Q: The target is a bacterial dinitrogenase iron-molybdenum cofactor biosynthesis domain-containing protein.

Target sequence: MKRVGITYHLGYVSPVFDVARNLLFVSIRDGQEGYDRREATIETADPFLRAKKLEDLGVGVLVCGAISRVYEAALTRRGIEVISLVCGPIEDVLSAYFDGTLGDSRFAMPGFAQRRRFRGRHCKGSAKKS

Starting minibinder: ESILEKLERILDNLSSEHPEFAEAAKRFFRAEARRARRRGGREGRRDFRRLIRNFLENLENWEDELSRRGREEARRLLKELQ

The two are predicted to dock like this:
């Protein structure tokens, strides 16, 4: 079963994944939000243990803020797609993920709207899984 | 002046255009600063400084998001963190 995960702090996507502690993760059913919504705490700062934790929780897509190269590599090595440089309230971000509108500039971290740009990549890995 | 206070001023440079992000980032970094203080020692300070450096490097990619003063403050803080 595949899940989409969002690292957050006080209801907002955490600005940096590397040390973000709170994870919301939601099952994906037929390309849509499933009814199984859970939360977990990521207690380690180690890139490989964080990636293993997400894998063990069934997270196949991570939505996050900034992420360092070593952390992103650890996730992608385990088959986790990373959608980074995202900001916003987690409820809006989660809805935008499932609506295919996460590329809206309102969800891009300041300074990154053009770089993160919606080149039709937000669902490329997810479309394969639907 | 602490690294956290310097970062908060840089985030204030964003708040007219990005008030929710600026406030959310301040809350996140305040919590991380408290955690680093509780861990204590050289390791906690090094981890927190690295966190701030990595964050600021992402903000500098688009100079137009900060005022000229904010960009200079971010660059000075980045130098301090090396």
């Amino acid at each position: 079963m595949k899940r989409v995960g969002i690292t957050y702090h006080l209801g907002y996507v955490s600005p940096v994944f590397d040390v973000a502690r709170n994870l919301l993760f939601v099952s994906i059913r037929d390309g849509q939000e499933g009814y199984d919504r859970r939360e977990a705490t990521i207690e380690t700062a180690d890139p490989f243990l964080r990636a293993k934790k997400l894998e063990d929780l069934g997270v196949g897509v991570l939505v996050c803020g900034a992420i360092s190269r070593v952390y992103e590599a650890a996730l992608t090595r385990r088959g986790i797609e990373v959608i980074s440089l995202v900001c916003g309230p987690i409820e809006d971000v989660l809805s935008a993920y499932f609506d295919g509108t996460l590329g809206d500039s309102r969800f891009a971290m300041p300074g990154f709207a053009q770089r993160r740009r919606f080149r039709g990549r937000h669902c490329k890995g997810s479309a394969k899984k639907s | 002046e602490s690294i956290l206070e310097k970062l908060e001023r840089i985030l204030d440079n964003l708040s007219s255009e990005h008030p929710e992000f600026a406030e959310a980032a301040k809350r996140f970094f305040r919590a991380e600063a408290r955690r680093a203080r509780r861990r204590g020692g050289r390791e906690g300070r090094r981890d927190f400084r690295r966190l701030i450096r990595n964050f600021l490097e992402n903000l500098e990619n688009w100079e137009d998001e900060l005022s000229r003063r904010g960009r200079e403050e971010a660059r000075r803080l980045l130098k301090e963190l090396q």

A: All structures and outcomes here are computed predictions, plausible but unconfirmed by measurement.

Q: What does N58A do in the binder's third helix?

A: The modelled interface deteriorates. Asn58 rests against the target's Phe112, which alanine only grazes, and the binder's Glu65 loses its hydrogen bond to the backbone of target Gly111.

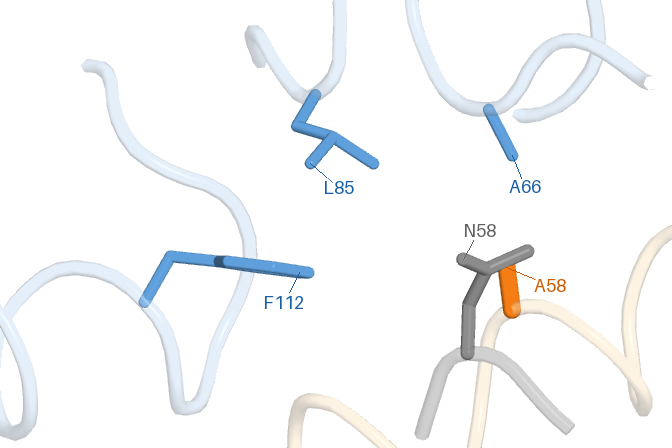
N58A with target Ala66, Leu85 and Phe112, showing the old side chain in gray, the new in orange and target residues in blue. Each close-up shows one of several predicted models, with close polar atoms joined by dashes; a bond that most other predictions lack is treated as absent in the text.

Q: And E20A, in the second helix?

A: It scores about level with the start and is not kept. Glu20 lies against the target's Tyr12, which alanine hardly reaches, while the binder's Phe29 gains contact with target Pro15 and Val16. The glutamate appears dispensable.

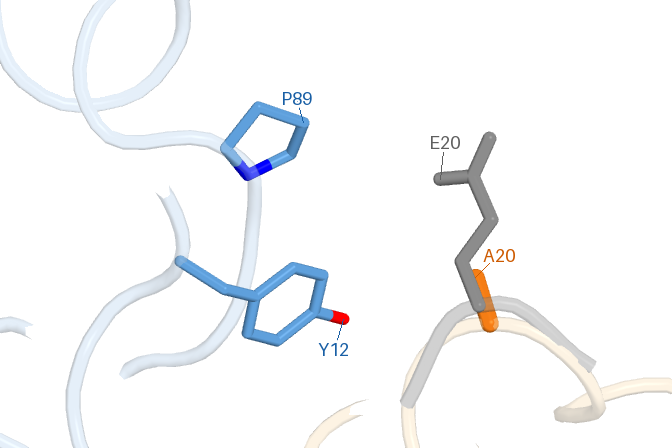
E20A with target Tyr12 and Pro89.

Q: What about L14R+E32K+R35Y, across the first two helices?

A: This variant scores far below the start, with no reliable placement on the target. Originally, Leu14 skims target Pro110, Glu32 meets target Val19, and Arg35 sits against target Arg21. Lys32 might repel that arginine, but its effect is not isolated.

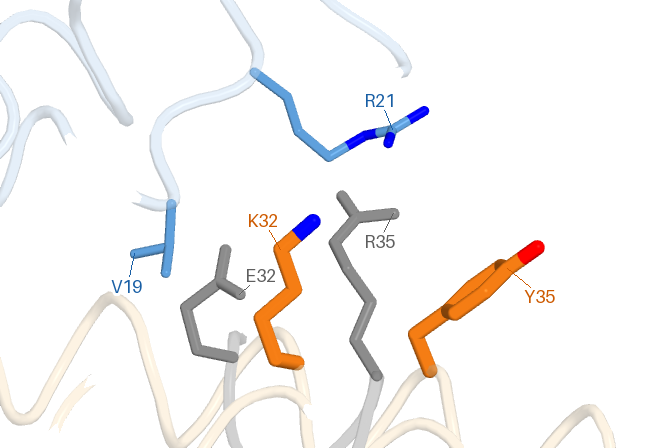
E32K and R35Y with target Val19 and Arg21.

Q: How does F28H+A31Y+L59H fare?

A: It scores below the start. In the second helix, Phe28 nestles among the target's His9, Ser14, Pro15, Val16 and Val19, whereas the smaller, more polar histidine keeps only Pro15. That loss may outweigh the new contacts of Tyr31 with target His9 and of His59, in the third helix, with target Phe112.

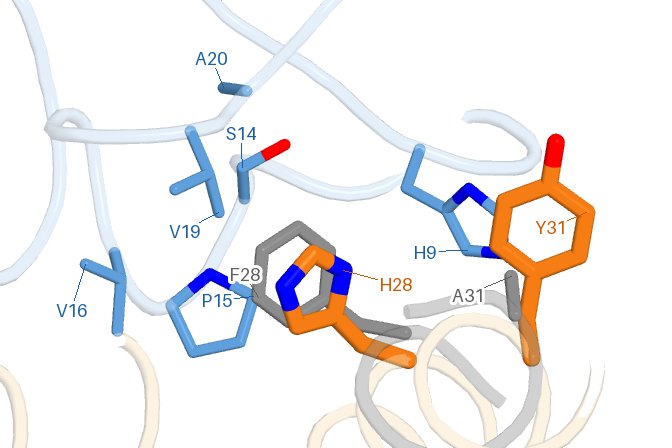
F28H and A31Y with target His9, Pro15, Val16 and Val19.

Q: What happens with E20R+A25Q+F28Y, all in the second helix?

A: The modelled interface deteriorates sharply, leaving the binder's position uncertain. Glu20 had touched target Tyr12, while Ala25 and Phe28 bordered target Pro15. A longer glutamine or an added hydroxyl could crowd that patch, though neither is tested alone.

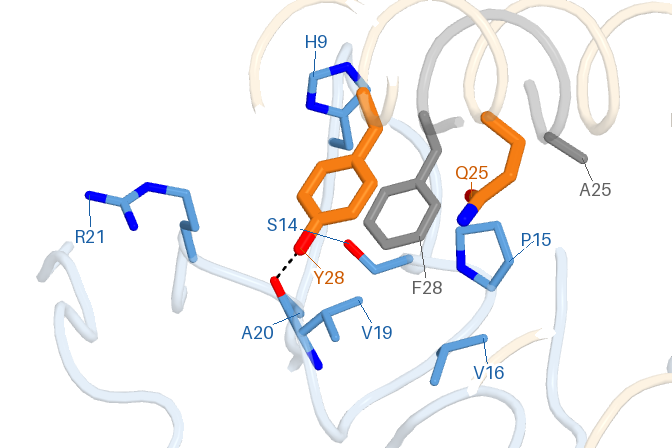
F28Y and A25Q with target His9, Ser14, Pro15 and Val16.

Q: And R27N+E32I+N61D?

A: It falls far below the start. Binder positions 27 and 32 still touch target Leu10 and Val19, while loop residue 61 trades target Phe112 for Arg115. The binder's Glu65 also loses its hydrogen bond. These modest changes do not readily explain so large a drop, though removing Glu32's charge may contribute.

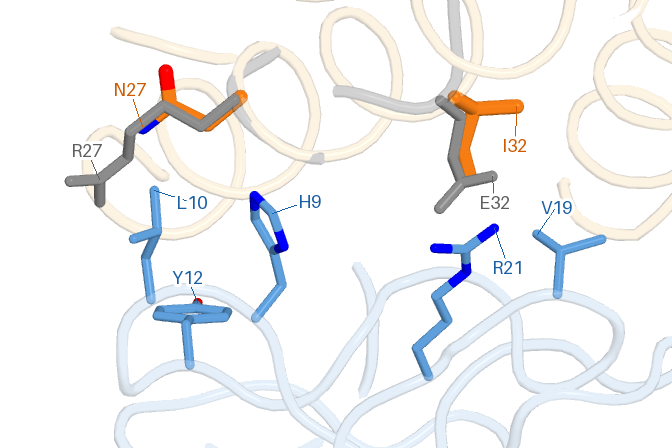
R27N and E32I with target Leu10, Val19 and Arg21.

Q: What comes of F28W+F55M+N61L?

A: The variant scores far below the start, and no dependable arrangement emerges. The binder's Phe28 and Phe55 had converged from neighboring helices on target Pro15 and Val16, with Asn61 against target Phe112. The replacements are all hydrophobic, suggesting that shape matters too.

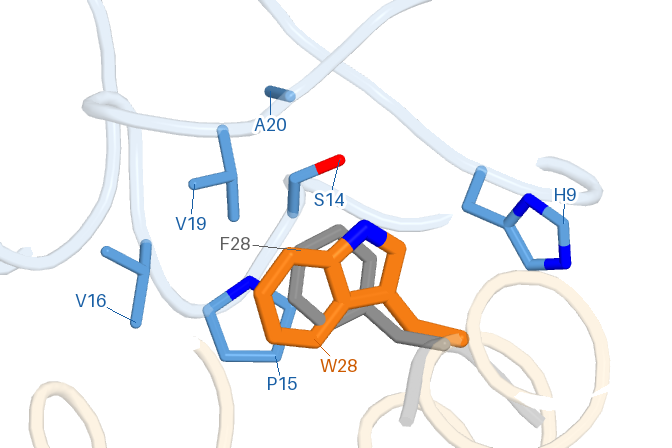
F28W with target His9, Pro15, Val16 and Val19.

Q: What does H18I do, in the loop before the second helix?

A: The modelled interface deteriorates greatly. His18 leans on target Pro110, but isoleucine meets target Cys87 instead. The binder's Trp62 and Glu65 also lose touch with target Phe112 and Gly111, respectively, so histidine may help seat the binder against this target loop.

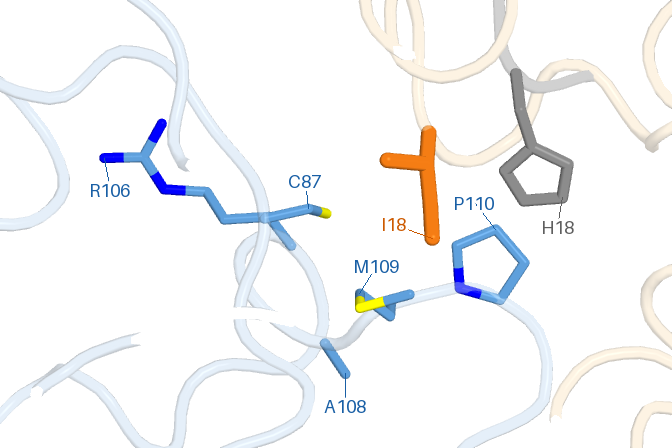
H18I with target Cys87, Met109 and Pro110.

Q: How about N58S?

A: The result is essentially unchanged, so the starting design stays. Serine gives up target Phe112 and just brushes target Ala66. Binder Glu65 loses its hydrogen bond, as with alanine, so those losses alone cannot explain alanine's decline. Here, a new hydrogen bond from the backbone of binder Phe21 to target Tyr12 may compensate.

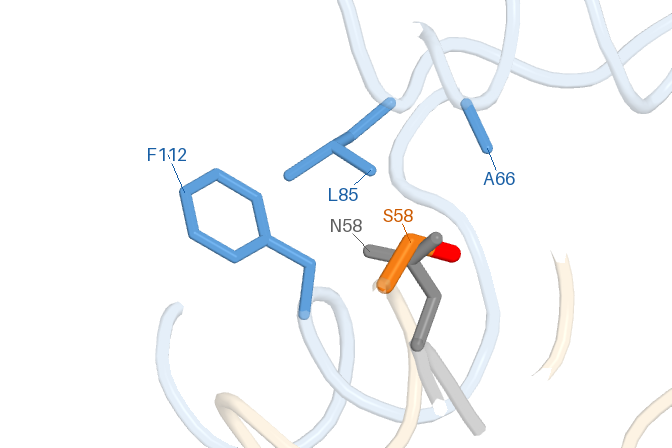
N58S with target Ala66, Leu85 and Phe112.

Q: And N54L, in the third helix?

A: The modelled interface improves, making this the best design so far. Asn54 hydrogen-bonds to target Ser68, whereas leucine fits against the target's Val16, Ile67 and Ser68. Covering those nonpolar side chains probably repays the lost bond. Binder Phe55 also gains target Met109, although binder Trp62 leaves target Phe112. N54L is carried forward.

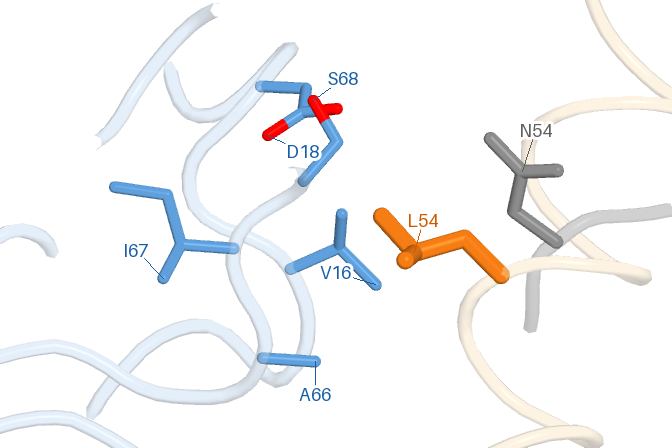
N54L with target Val16, Ile67 and Ser68.

Q: What does F29N+A31K+R35V do in the second helix?

A: It scores far below the best design so far and cannot be placed with confidence. Previously, Phe29 touched target Pro15, Ala31 grazed target His9, and Arg35 met target Arg21. Valine removes a pairing of like charges, but any benefit may be overwhelmed by losing the aromatic ring or adding lysine.

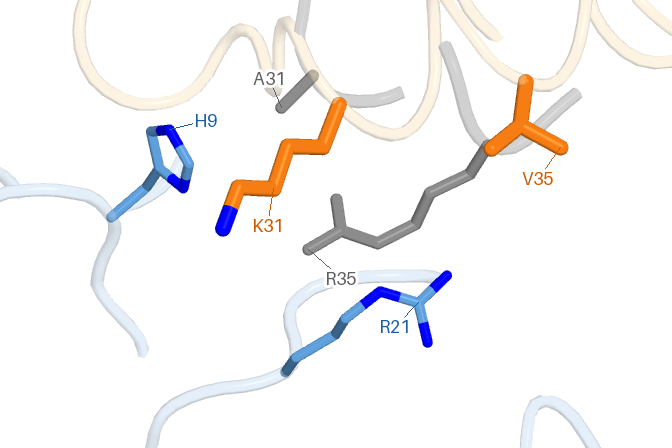
R35V and A31K, overlaid on the earlier design's pose, with target His9 and Arg21.

Q: What about the loop mutation E63H?

A: It makes little difference and is not retained. Neither side chain contacts the target consistently, which fits the outcome. Elsewhere, binder Phe21 takes over from Glu20 against target Tyr12.

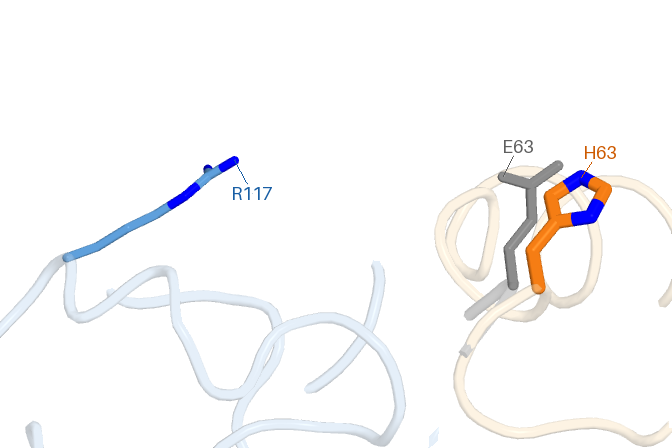
E63H with target Arg117.

Q: How does E32M fare?

A: The modelled interface deteriorates badly. In the best design so far, Glu32 touches target Val19 and forms a salt bridge with target Arg21. Uncharged methionine loses the bridge and scarcely reaches Val19. The binder shifts, and its Leu54 and Trp62 part from target Val16 and Pro110. Negative charge here seems valuable, consistent with the variants containing Lys32 and Ile32.

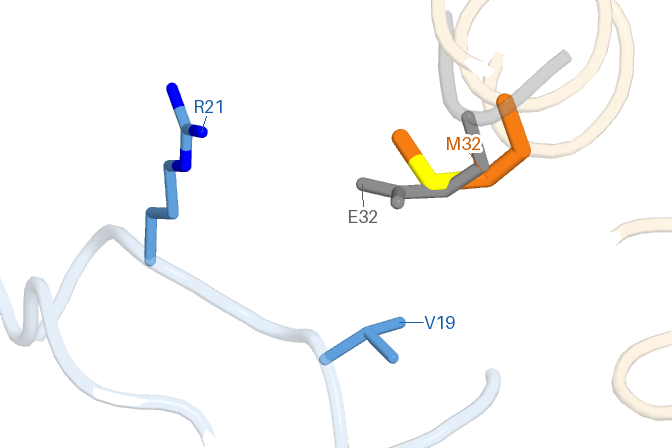
E32M with target Val19 and Arg21.

Q: And F21M+F28D+L51Y?

A: This lands far below the best design so far, without a trustworthy docked position. Phe21 had covered target Cys87, Met109 and Pro110, and Leu51, in the third helix, target Val16 and Val19. Putting charged Asp28 against target Pro15 and Val16 is plausibly costly, but all three mutations alter nonpolar contacts.

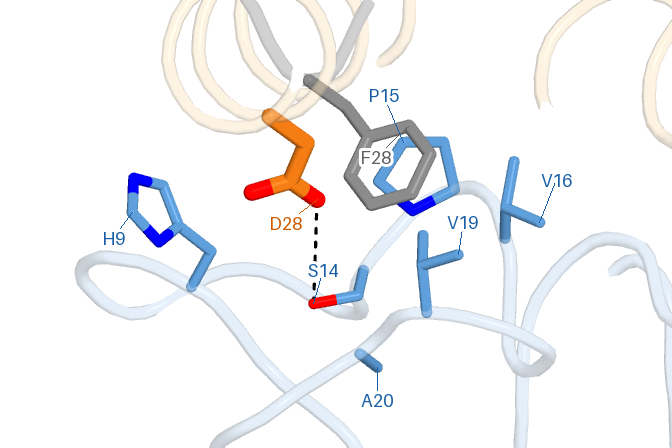
F28D with target His9, Ser14, Pro15 and Val16.

Q: What happens with R27Y+F28Q+A31E?

A: It scores below the best design so far. Binder residue 27 moves from target Leu10 to His9, and Glu31 makes no lasting contact. Gln28 touches target Pro15, Val16 and Val19 and hydrogen-bonds to Val16's backbone, but lacks the ring's contacts with target His9 and Ser14. The bond may be a poor substitute for aromatic packing.

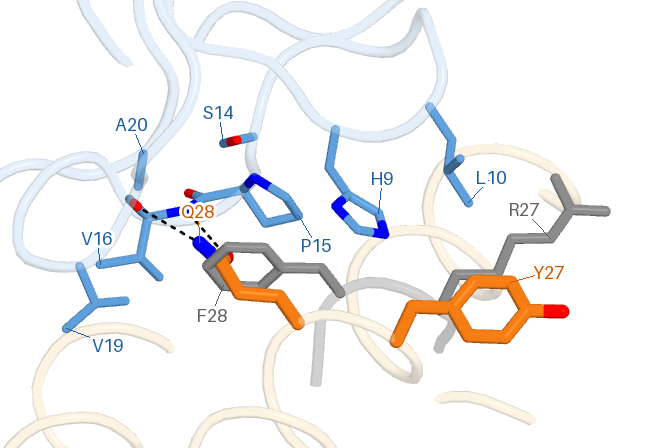
F28Q and R27Y with target His9, Leu10, Pro15 and Val16.

Q: What about A31E+L51I+I52V?

A: It scores above the best design so far, and all three mutations are kept. Glu31 settles against target His9, which alanine only grazed. Ile51 preserves leucine's contacts with target Val16 and Val19, though binder Leu54 loses Val16. Binder position 52 has no sustained target contact before or after. Glutamate's reach or subtle repacking could be responsible, but no mutation can be credited alone.

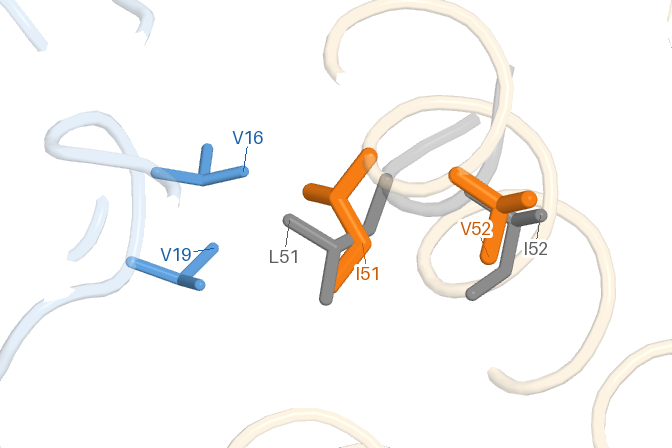
L51I and I52V with target Val16 and Val19.

Q: Which design comes out best overall?

A: The one carrying A31E+L51I+I52V+N54L, which scores far above the start and has a confidently predicted interface.

Its sequence: ESILEKLERILDNLSSEHPEFAEAAKRFFREEARRARRRGGREGRRDFRRIVRLFLENLENWEDELSRRGREEARRLLKELQ

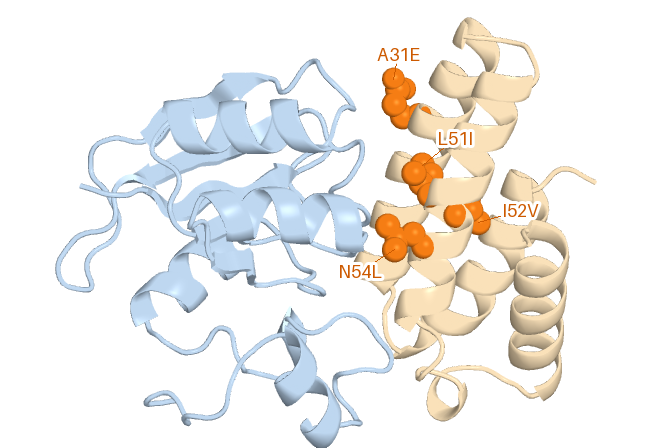
The whole complex, with the target pale blue, the binder pale orange and side chains that differ from the start as orange spheres.

Q: What does this target want from a binder?

A: The predictions favor nonpolar side chains covering its loops. Binder Phe28, Ile51 and Phe55 gather around target Pro15, Val16 and Val19, while binder Phe21 spans target Tyr12, Cys87, Met109 and Pro110. The clearest single gain is leucine at binder position 54, beside target Ile67.

Around that core, they favor keeping the binder's His18 against target Pro110 and its Glu32 near target Val19 and Arg21, although the salt bridge does not appear in every model, including the best design's. Binder position 58 accepts polar asparagine or serine better than alanine, and positions 20 and 63 each tolerate the single mutation tried.

They argue against isoleucine at 18 and against removing the negative charge at 32. Replacing Phe28 also looks risky: every variant that does so scores lower, though always with other mutations alongside.